Q: The target is bacterial methylglyoxal synthase: MLRIAMIAHDGKKADLVSFLLHNKELFKSSQLIATATTGSFLEKAGFKVTKVLSGPSGGDAQIGAKVANGEVDFVFFFRDPLGKHPHEPDVQMLMRLCDVHNIPLATNPASAEYLLKGMIADEHTDI

The starting antibody Fv, numbered sequentially along each chain, is: VH: QVQLVQSGAEVKKPGASVKVSCKAFGYTLTFRRMHWVRQAPGQGLEWVGWIKPNNGNTRYAQKFQGRVTMTRDTSISTAYMELSRLRSDDTAVYYCARAPSIFEQDSLGYWGQGTMVTVSS VL: DIQMTQSPSSVSASVGDRVTIACQASQSIDDNLNWYQQRPGKAPQLLIYKASTLQSGVPSRFSGSGSGTDFTLTINSLQPEDFATYYCQQYFSYPLTFGGGTKLEIK

Backbone model:
């Protein structure tokens, strides 16, 4: 099963839900893993989600540990770049672990759209 | 088209190791999991594990944990499975297999031809 | 581990017959089930994934149904090339596990 981490800062949760709803058939067979609050938004939109702790309670670190253990294939983390977050070190650690483990990471809707198009194109590109 | 070509048959003694290769043609060995599945003569199919070629992360069936090592070399589009401390009940055809799509990573859409590994004293 | 039980273990049928093969999971696996065909001396081939979705290139006489614990592969109007062994496989949790197989033989 494809495992996808879904995280959004408060002001970006609607964007993440909208992205998933517009593409819900593509994610239908995927295991979604989310921080508690993000996961609750996704559940209200009709998605089945495995929840970890909230970001402030260490949920980003839990997802980072899953990335390090090879339990995550793709990460969608819709960040608020203008806000201050007490758990920012955990956010930076998660992004660094995606780089270390060569895990694709999209941090905004535009990047997520291109990442998804790349995933679809790879499905049809056998060279 | 996608093609998976495996290394030739092997005959080994108990206690030895074997390393089977699986070369991929028609796609880049990156984000699609490569699975290994074995089939003892006259028996069913048994999942051994998978490797993620993009970073080398692996998942093994508990039965093989500690005896199996899966690796890859993306520069030559080749995955490897090494099984150590061989026993006679490791005698089987070993298959590599890839998902049919990036979204269906645990469905085995493309299979190598198989590599017979015979363990006998 | 999730055990997959197939029945029957073998079946004899004639060309043109309708055949049904059952697969039962030891716990609910939702619809996370694949079906494979294996002809003698060949690697398996994927027929159906996600319980009921036909793989590209597979003839429409094959169909899958079920969810939870009980699953069925149906072959309508058997053809000579359909005489093979069929395996179910769950992917709800690791390890991935296969059924014991159902051998379909010509009568």
């Amino acid at each position: 099963m494809l495992r996808i981490a879904m995280i959004a800062h408060d002001g970006k949760k609607a964007d993440l839900v909208s992205f998933l709803l517009h593409n819900k058939e593509l994610f239908k067979s995927s295991q979604l893993i989310a921080t508690a609050t993000t996961g609750s938004f996704l559940e209200k939109a009709g998605f089945k989600v495995t929840k970890v702790l909230s970001g402030p309670s260490g949920g980003d670190a839990q997802i980072g540990a899953k990335v390090a253990n090879g339990e995550v294939d793709f990460v969608f983390f819709f960040r608020d770049p203008l806000g201050k977050h007490p758990h920012e070190p955990d956010v930076q650690m998660l992004m660094r672990l995606c780089d270390v483990h060569n895990i694709p990471l999209a941090t905004n809707p535009a990047s997520a759209e291109y990442l998804l198009k790349g995933m679809i194109a790879d499905e049809h590109t056998d060279i | 088209q996608v093609q998976l070509v495996q290394s030739g048959a092997e005959v080994k003694k108990p206690g030895a190791s074997v390393k089977v290769s699986c070369k991929a043609f028609g796609y880049t060995l990156t984000f699609r999991r490569m699975h290994w599945v074995r089939q003892a003569p006259g028996q069913g199919l048994e999942w051994v594990g998978w490797i993620k070629p993009n970073n080398g992360n692996t998942r093994y069936a508990q039965k093989f944990q500690g005896r199996v090592t899966m690796t890859r070399d993306t520069s030559i589009s080749t995955a490897y499975m090494e099984l150590s401390r061989l026993r006679s009940d490791d005698t089987a055809v070993y298959y590599c297999a890839r998902a049919p799509s990036i979204f269906e990573q645990d469905s085995l859409g493309y299979w190598g031809q198989g590599t017979m590994v015979t363990v006998s004293s | 581990d999730i055990q997959m039980t197939q029945s029957p273990s073998s079946v004899s049928a004639s060309v043109g017959d309708r055949v049904t093969i059952a697969c039962q999971a030891s716990q609910s696996i939702d619809d996370n089930l694949n079906w494979y065909q294996q002809r003698p001396g060949k690697a398996p081939q994927l027929l159906i994934y996600k319980a009921s979705t036909l793989q590209s290139g597979v003839p429409s006489r094959f169909s899958g149904s079920g969810s939870g614990t009980d699953f069925t592969l149906t072959i309508n109007s058997l053809q000579p090339e359909d005489f093979a062994t069929y395996y179910c496989q769950q992917y709800f949790s690791y390890p991935l596990t296969f059924g014991g197989g159902t051998k379909l033989e010509i009568k």

A: All structures and changes in binding described here are predicted, not measured.

Q: The first trial is light Y94F, in CDR-L3, where the tyrosine rests against target R3. Is it predicted to be deleterious to binding?

A: No, it is predicted to be advantageous, and this variant becomes the parent, the design on which further replacements are made. The phenylalanine still rests against target R3, so the hydroxyl seems dispensable. Elsewhere, CDR-H1 gains hydrogen bonds to target D122 and T125, while heavy K52 loses its bonds to the target backbone. The local contact alone does not explain the gain.

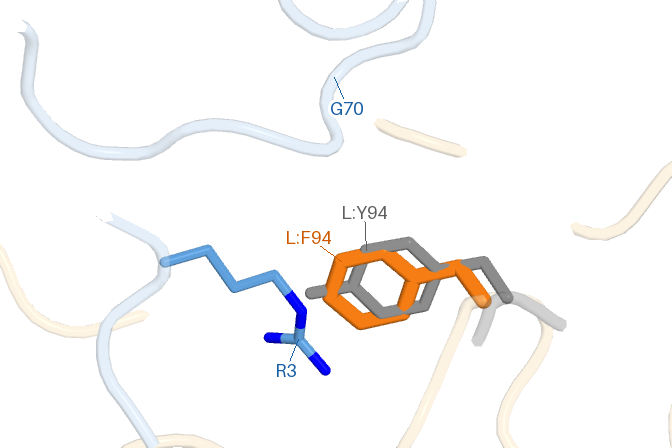
Light Y94F by target R3 and G70, with the old binder laid onto the new pose (old side chain gray, new orange, target blue). Here and below, any dashes link polar atoms that lie close in one sampled model; a bond that most other predictions lack is treated as absent in the text.

Q: Light Y91 lies against target M1, and its backbone hydrogen-bonds to target R3. Would a Y91R variant be expected to lose grip?

A: Yes, its modelled grip loosens, so the parent stays. The arginine only grazes target M1 and S29, and the bond to target R3 is gone. In this parent, it apparently supplies little in place of the ring's packing.

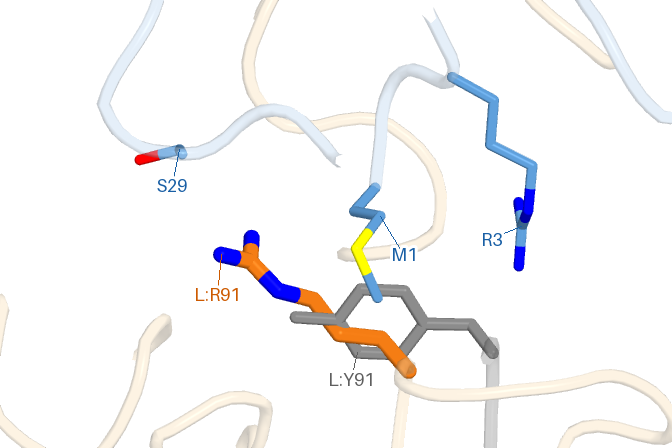
Light Y91R with target M1, R3 and S29.

Q: Heavy I102, in CDR-H3, contacts target M119, D122 and E123. Light Y91 meets target M1 and R3, and light F92 skims the same area. Do heavy I102L, light Y91V and light F92Y together reduce predicted affinity?

A: Yes, predicted affinity decreases, and they are dropped. Heavy L102 keeps similar contacts and reaches target L2, while light Y92 remains peripheral. Light V91 no longer packs against target M1, a plausible cost, though no replacement is isolated.

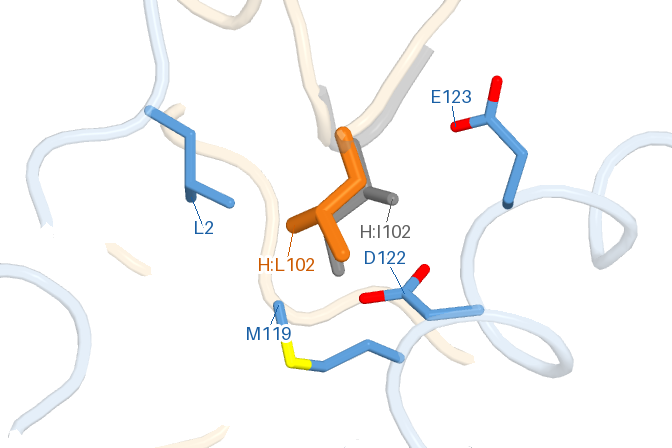
Heavy I102L among target L2, M119, D122 and E123.

Q: Heavy F103 nestles among target L2, L26, M119 and E123, light N32 touches target M1, and light S93 brushes target R3. Is combining heavy F103K, light N32V and light S93Q deleterious to predicted binding?

A: Yes, it is computed to be deleterious, and the parent stands. The light positions keep their contacts. Heavy K103 touches target L26 and gains backbone hydrogen bonds, but leaves target M119 and E123. A charged side chain probably suits this largely hydrophobic patch less well than a ring.

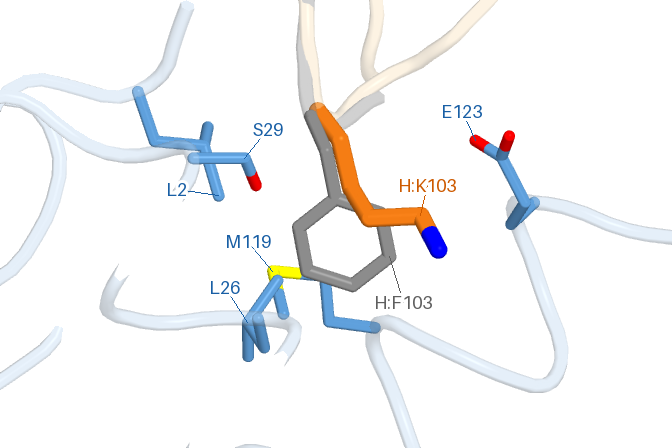
Heavy F103K with target L2, L26, M119 and E123.

Q: Heavy G26 bonds backbone to backbone with target I127. Heavy R32 forms salt bridges with target D122 and D126, and heavy R98 with the latter. Would a heavy G26K, R32D and R98N variant be expected to lose grip?

A: Yes, its predicted grip loosens greatly, and it is discarded. It cannot be placed reliably on the target, so its contacts are unknown. Removing the arginines and facing an acidic stretch with aspartate probably turns attraction into repulsion, although heavy G26K may contribute.

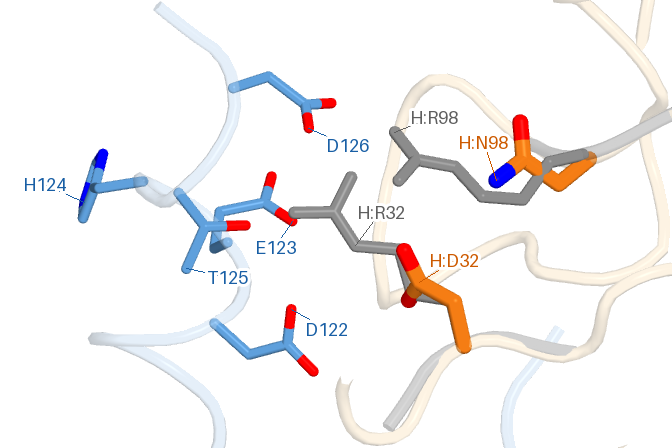
Heavy R32D and R98N, laid onto the earlier design's pose, beside target D122 through D126.

Q: Besides its salt bridges, heavy R32 hydrogen-bonds to target T125 and the backbone of target D122 and E123. Does R32Y alone reduce predicted affinity?

A: Yes, computed affinity falls sharply, so the arginine stays. No dependable bound arrangement emerges, but this trial isolates the position. Tyrosine can donate a hydrogen bond yet has no positive charge, which suggests that this acidic stretch needs arginine's charged, multiply bonding tip.

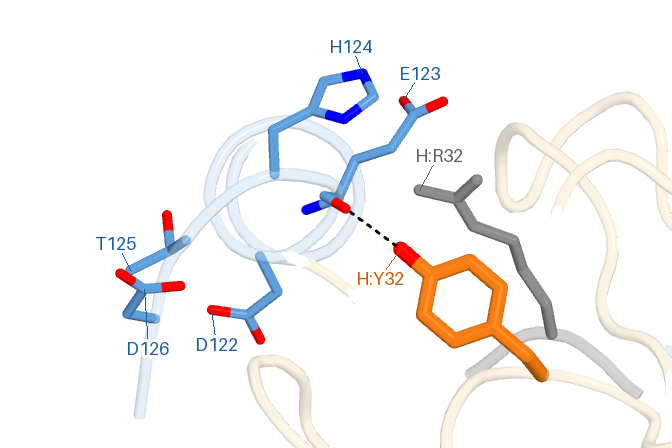
Heavy R32Y beside target D122 through D126.

Q: Heavy F31 bonds through its backbone to target D122, heavy I102 sits against target M119, and light F92 grazes target Q31. Is the set of heavy F31Y, heavy I102L and light F92W predicted to be deleterious?

A: Yes, it is predicted to be strongly deleterious, and the parent is kept. The binding geometry is uncertain, so contacts cannot explain why such conservative replacements cost so much.

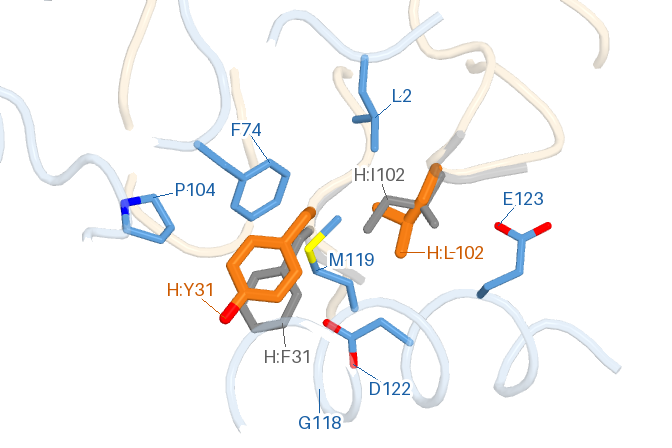
Heavy I102L and F31Y near target F74, P104, M119 and D122.

Q: Heavy R33 pairs with target D73 and bonds to the backbone of target M1. Heavy N57 bonds to the backbone of target H101, and heavy F31 has its link to target D122. Would heavy F31N, R33I and N57T loosen the modelled grip?

A: Yes, the modelled grip loosens greatly, and none is kept. There is no trustworthy structure to inspect. Losing the salt bridge to target D73 is a reasonable suspect, but the effects cannot be separated.

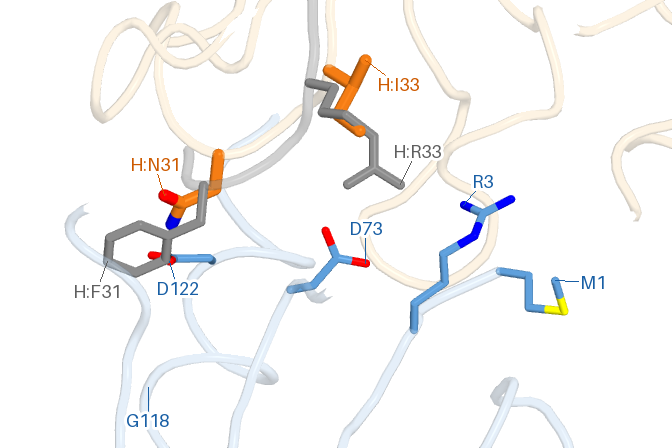
Heavy R33I and F31N with target M1, R3, D73 and D122.

Q: Heavy P100, in CDR-H3, only brushes target D126. Does P100H reduce predicted affinity?

A: Yes, predicted affinity decreases, so proline remains. The histidine finds no lasting contact, heavy T30 and F31 lose their bonds to target D122, and heavy R32 loses its salt bridge to target D126. Proline restricts the backbone, so it may hold a loop shape that supports nearby contacts.

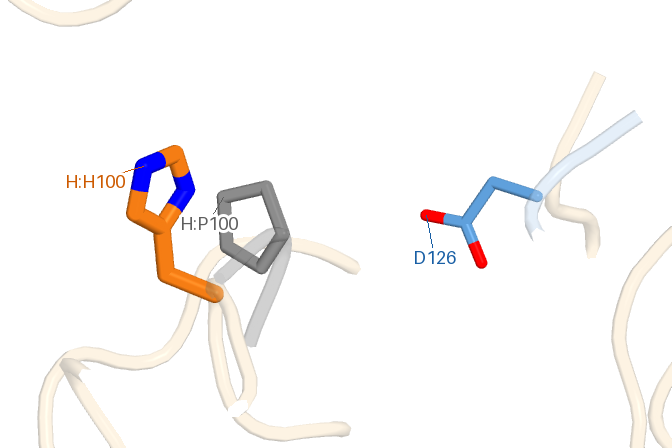
Heavy P100H near target D126.

Q: Heavy K52, in CDR-H2, forms a salt bridge with target D73. Heavy F31 still bonds to target D122, and light F92 skims target Q31. Is heavy K52R with heavy F31Y and light F92W deleterious to predicted binding?

A: No, it is predicted to be advantageous, and all three enter the parent. Heavy R52 keeps the salt bridge, heavy Y31 settles against target P104, and the backbone of light W92 bonds to target Q31. Heavy W50, N55 and R59 gain packing against target G70, N102 and E71 respectively, so a closer CDR-H2 fit may be the reason. The seventh trial has the same aromatic replacements with heavy I102L instead of K52R, so their company evidently matters.

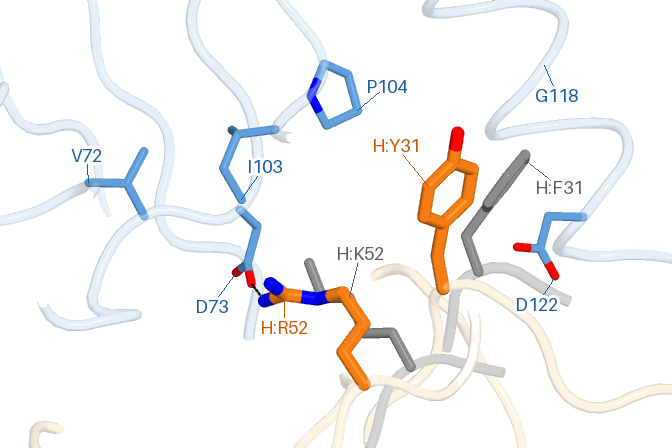
Heavy F31Y and K52R with target D73, P104 and D122.

Q: Heavy S101 hydrogen-bonds to target E123, light D30 pairs with target K48, and light Y91 lies against target M1. Would a variant with heavy S101I, light D30E and light Y91F be expected to lose grip?

A: Yes, its expected grip is far looser, and the parent is unchanged. Its placement is unresolved. Isoleucine cannot make serine's side-chain hydrogen bond, which may matter, but the light replacements could share the blame.

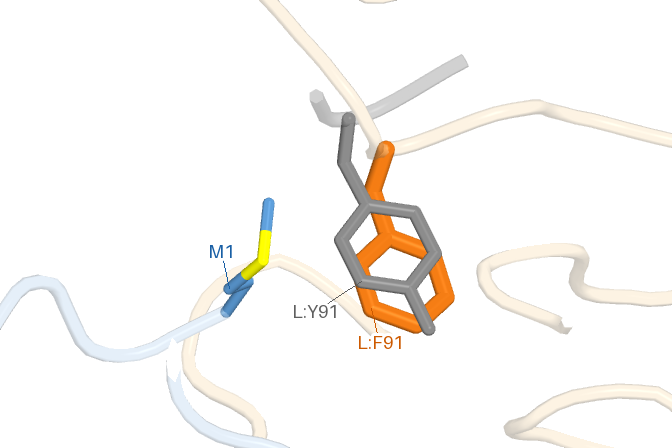
Light Y91F beside target M1.

Q: Heavy N55 bonds to the backbone of target H101 and N102, heavy F103 occupies the hydrophobic patch, and light Y91 touches target M1. Do heavy N55S, heavy F103L and light Y91W reduce predicted affinity?

A: Yes, predicted affinity drops steeply, and they are set aside. Light W91 preserves its position's contacts, but heavy S55 loses the hydrogen bonds and heavy L103 no longer reaches target M119 or E123. Heavy R32 also loses its salt bridge to target D122. The smaller side chains may be too short to span their sites.

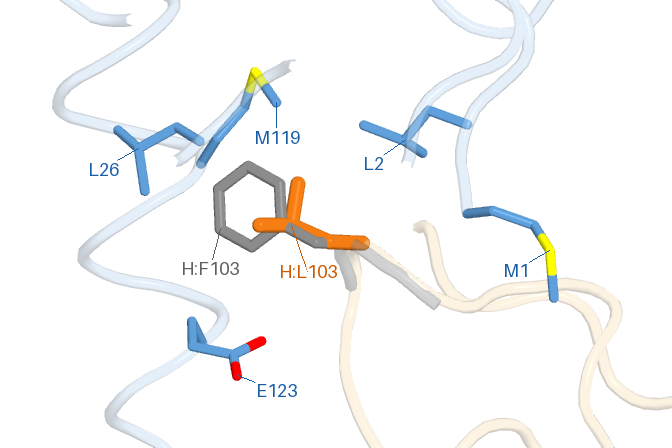
Heavy F103L among target L2, L26, M119 and E123.

Q: Heavy P53 has no persistent target contact, heavy I102 meets target M119, D122 and E123, and light Y91 meets target M1 and R3. Is combining heavy P53L, heavy I102L and light Y91R predicted to be deleterious?

A: No, it is computed to be advantageous, and this becomes the parent. Heavy L102 keeps most of the old contacts, while heavy L53 still makes no stable one. Light R91 lies against target M1, and both it and heavy Q105 bond backbone to backbone with that residue. Heavy T28 gains a bond to target T125. Better anchoring of the target's two ends may explain the gain. Light Y91R fares worse alone in an earlier parent, so its effect appears to depend on context.

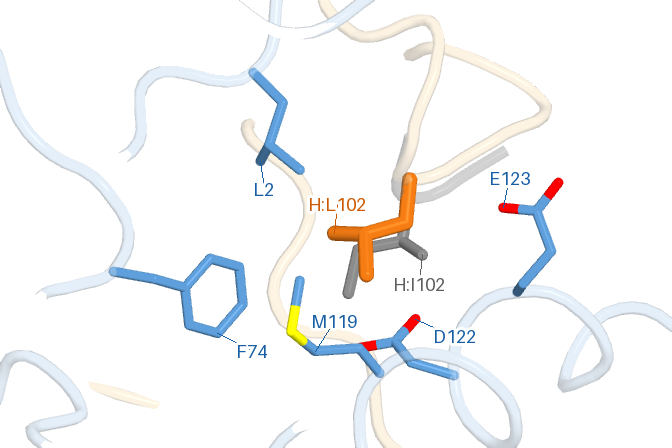
Heavy I102L with target L2, F74, M119, D122 and E123.

Q: Heavy T30, in CDR-H1, hydrogen-bonds to target D122. Would a T30S variant be expected to lose grip?

A: No, its predicted grip stays about the same, and the parent keeps threonine. Serine makes the same bond, suggesting that threonine's methyl group adds little.

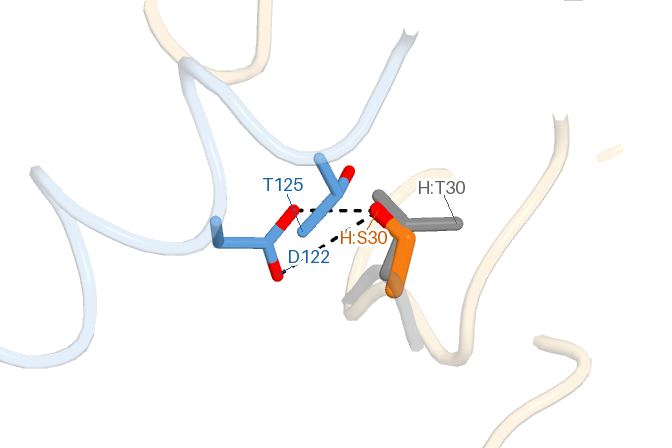
Heavy T30S with target D122 and T125.

Q: Heavy T28 bonds to target T125 and heavy N57 to target H101, while heavy Q105 lies along target M1 and L2. Do heavy T28Y, N57S and Q105Y reduce predicted affinity?

A: Yes, computed affinity decreases greatly, so the parent holds. No convincing complex is predicted. The bulky rings might crowd the target's ends, or the serine might fall short of its partner.

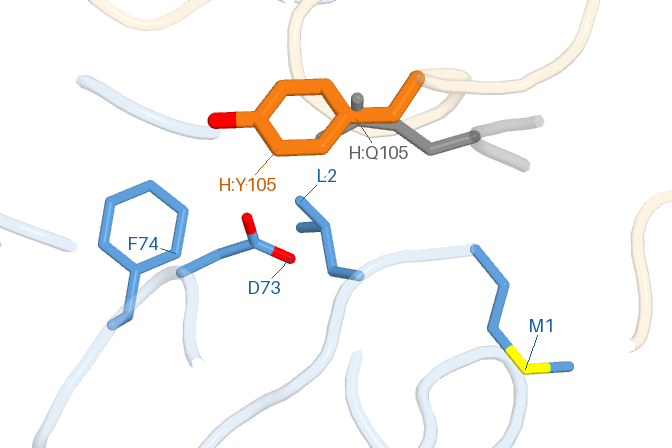
Heavy Q105Y with target M1, L2, D73 and F74.

Q: Light K50, in CDR-L2, touches and hydrogen-bonds to target S29. Is K50Y deleterious to predicted binding?

A: Yes, it is predicted to be severely deleterious, and lysine stays. Tyrosine keeps those contacts and adds a bond to the backbone of target S29, so the local picture does not explain the loss. Heavy G26, T28 and Q105 lose bonds to the target's ends, hinting that the ring shifts the wider fit.

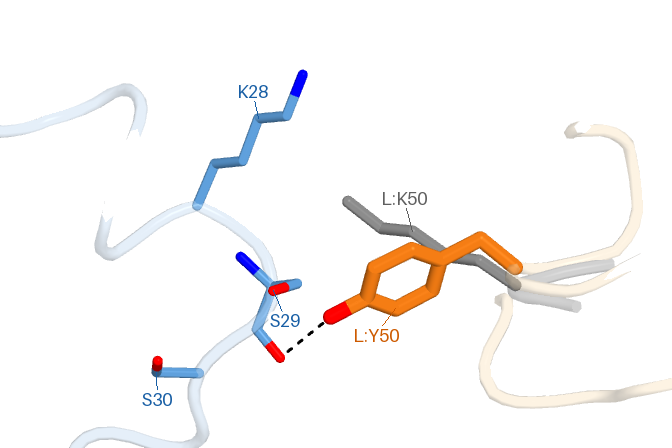
Light K50Y beside target K28, S29 and S30.

Q: Heavy L102 rests on target M119 and D122, heavy Q105 on target M1 and L2, and light K50 on target S29. Would heavy L102M, heavy Q105F and light K50W loosen the modelled grip?

A: Yes, the modelled grip is much looser, and they are not adopted. The pose is too uncertain to read. The result fits earlier losses involving rings at light 50 and heavy 105, without singling out either.

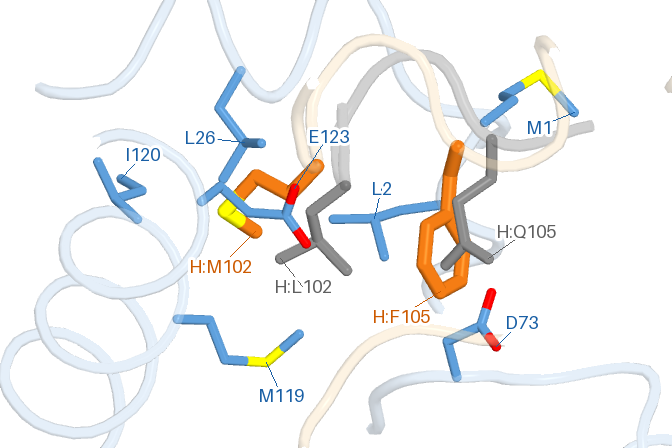
Heavy L102M and Q105F near target M1, L2, M119 and E123.

Q: Which design is best overall?

A: The parent from the thirteenth trial, which is predicted to bind far better than the start. It carries heavy F31Y, K52R, P53L and I102L with light Y91R, F92W and Y94F: VH: QVQLVQSGAEVKKPGASVKVSCKAFGYTLTYRRMHWVRQAPGQGLEWVGWIRLNNGNTRYAQKFQGRVTMTRDTSISTAYMELSRLRSDDTAVYYCARAPSLFEQDSLGYWGQGTMVTVSS VL: DIQMTQSPSSVSASVGDRVTIACQASQSIDDNLNWYQQRPGKAPQLLIYKASTLQSGVPSRFSGSGSGTDFTLTINSLQPEDFATYYCQQRWSFPLTFGGGTKLEIK

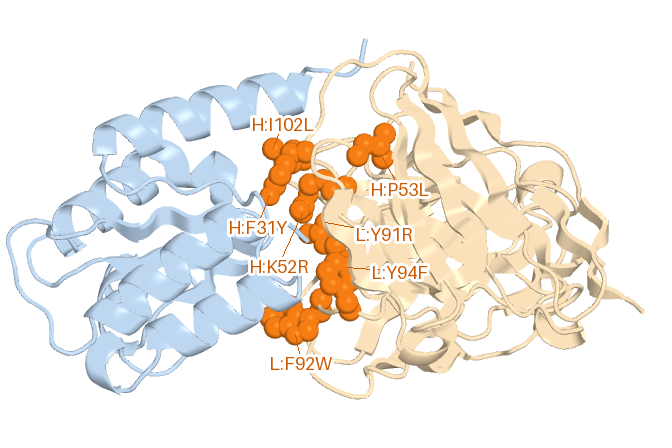
The final complex, with the target pale blue, the binder pale orange and side chains that differ from the start as orange spheres.

Q: What does this target want from a binder?

A: The predictions favor positive charge opposite its acidic residues: heavy R32 and R98 at the stretch from target D122 to D126, and heavy R33 and R52 at target D73. Of these, heavy R32 has the most direct evidence. They also favor hydrophobic side chains in CDR-H3, with leucine or isoleucine at heavy 102 and phenylalanine at heavy 103 spanning target L2, L26 and M119. Around that core, they favor rings at heavy 31 and light 94, a small hydroxyl-bearing residue at heavy 30, and polar residues at heavy 55, 57 and 101, though those three are changed only in combinations.

They disfavor removing the arginines, shrinking or charging heavy F103, exchanging heavy P100 for histidine, and placing rings at light 50 or, less certainly, heavy 105. Replacements such as light Y91R and heavy I102L are best judged together with the changes that accompany them.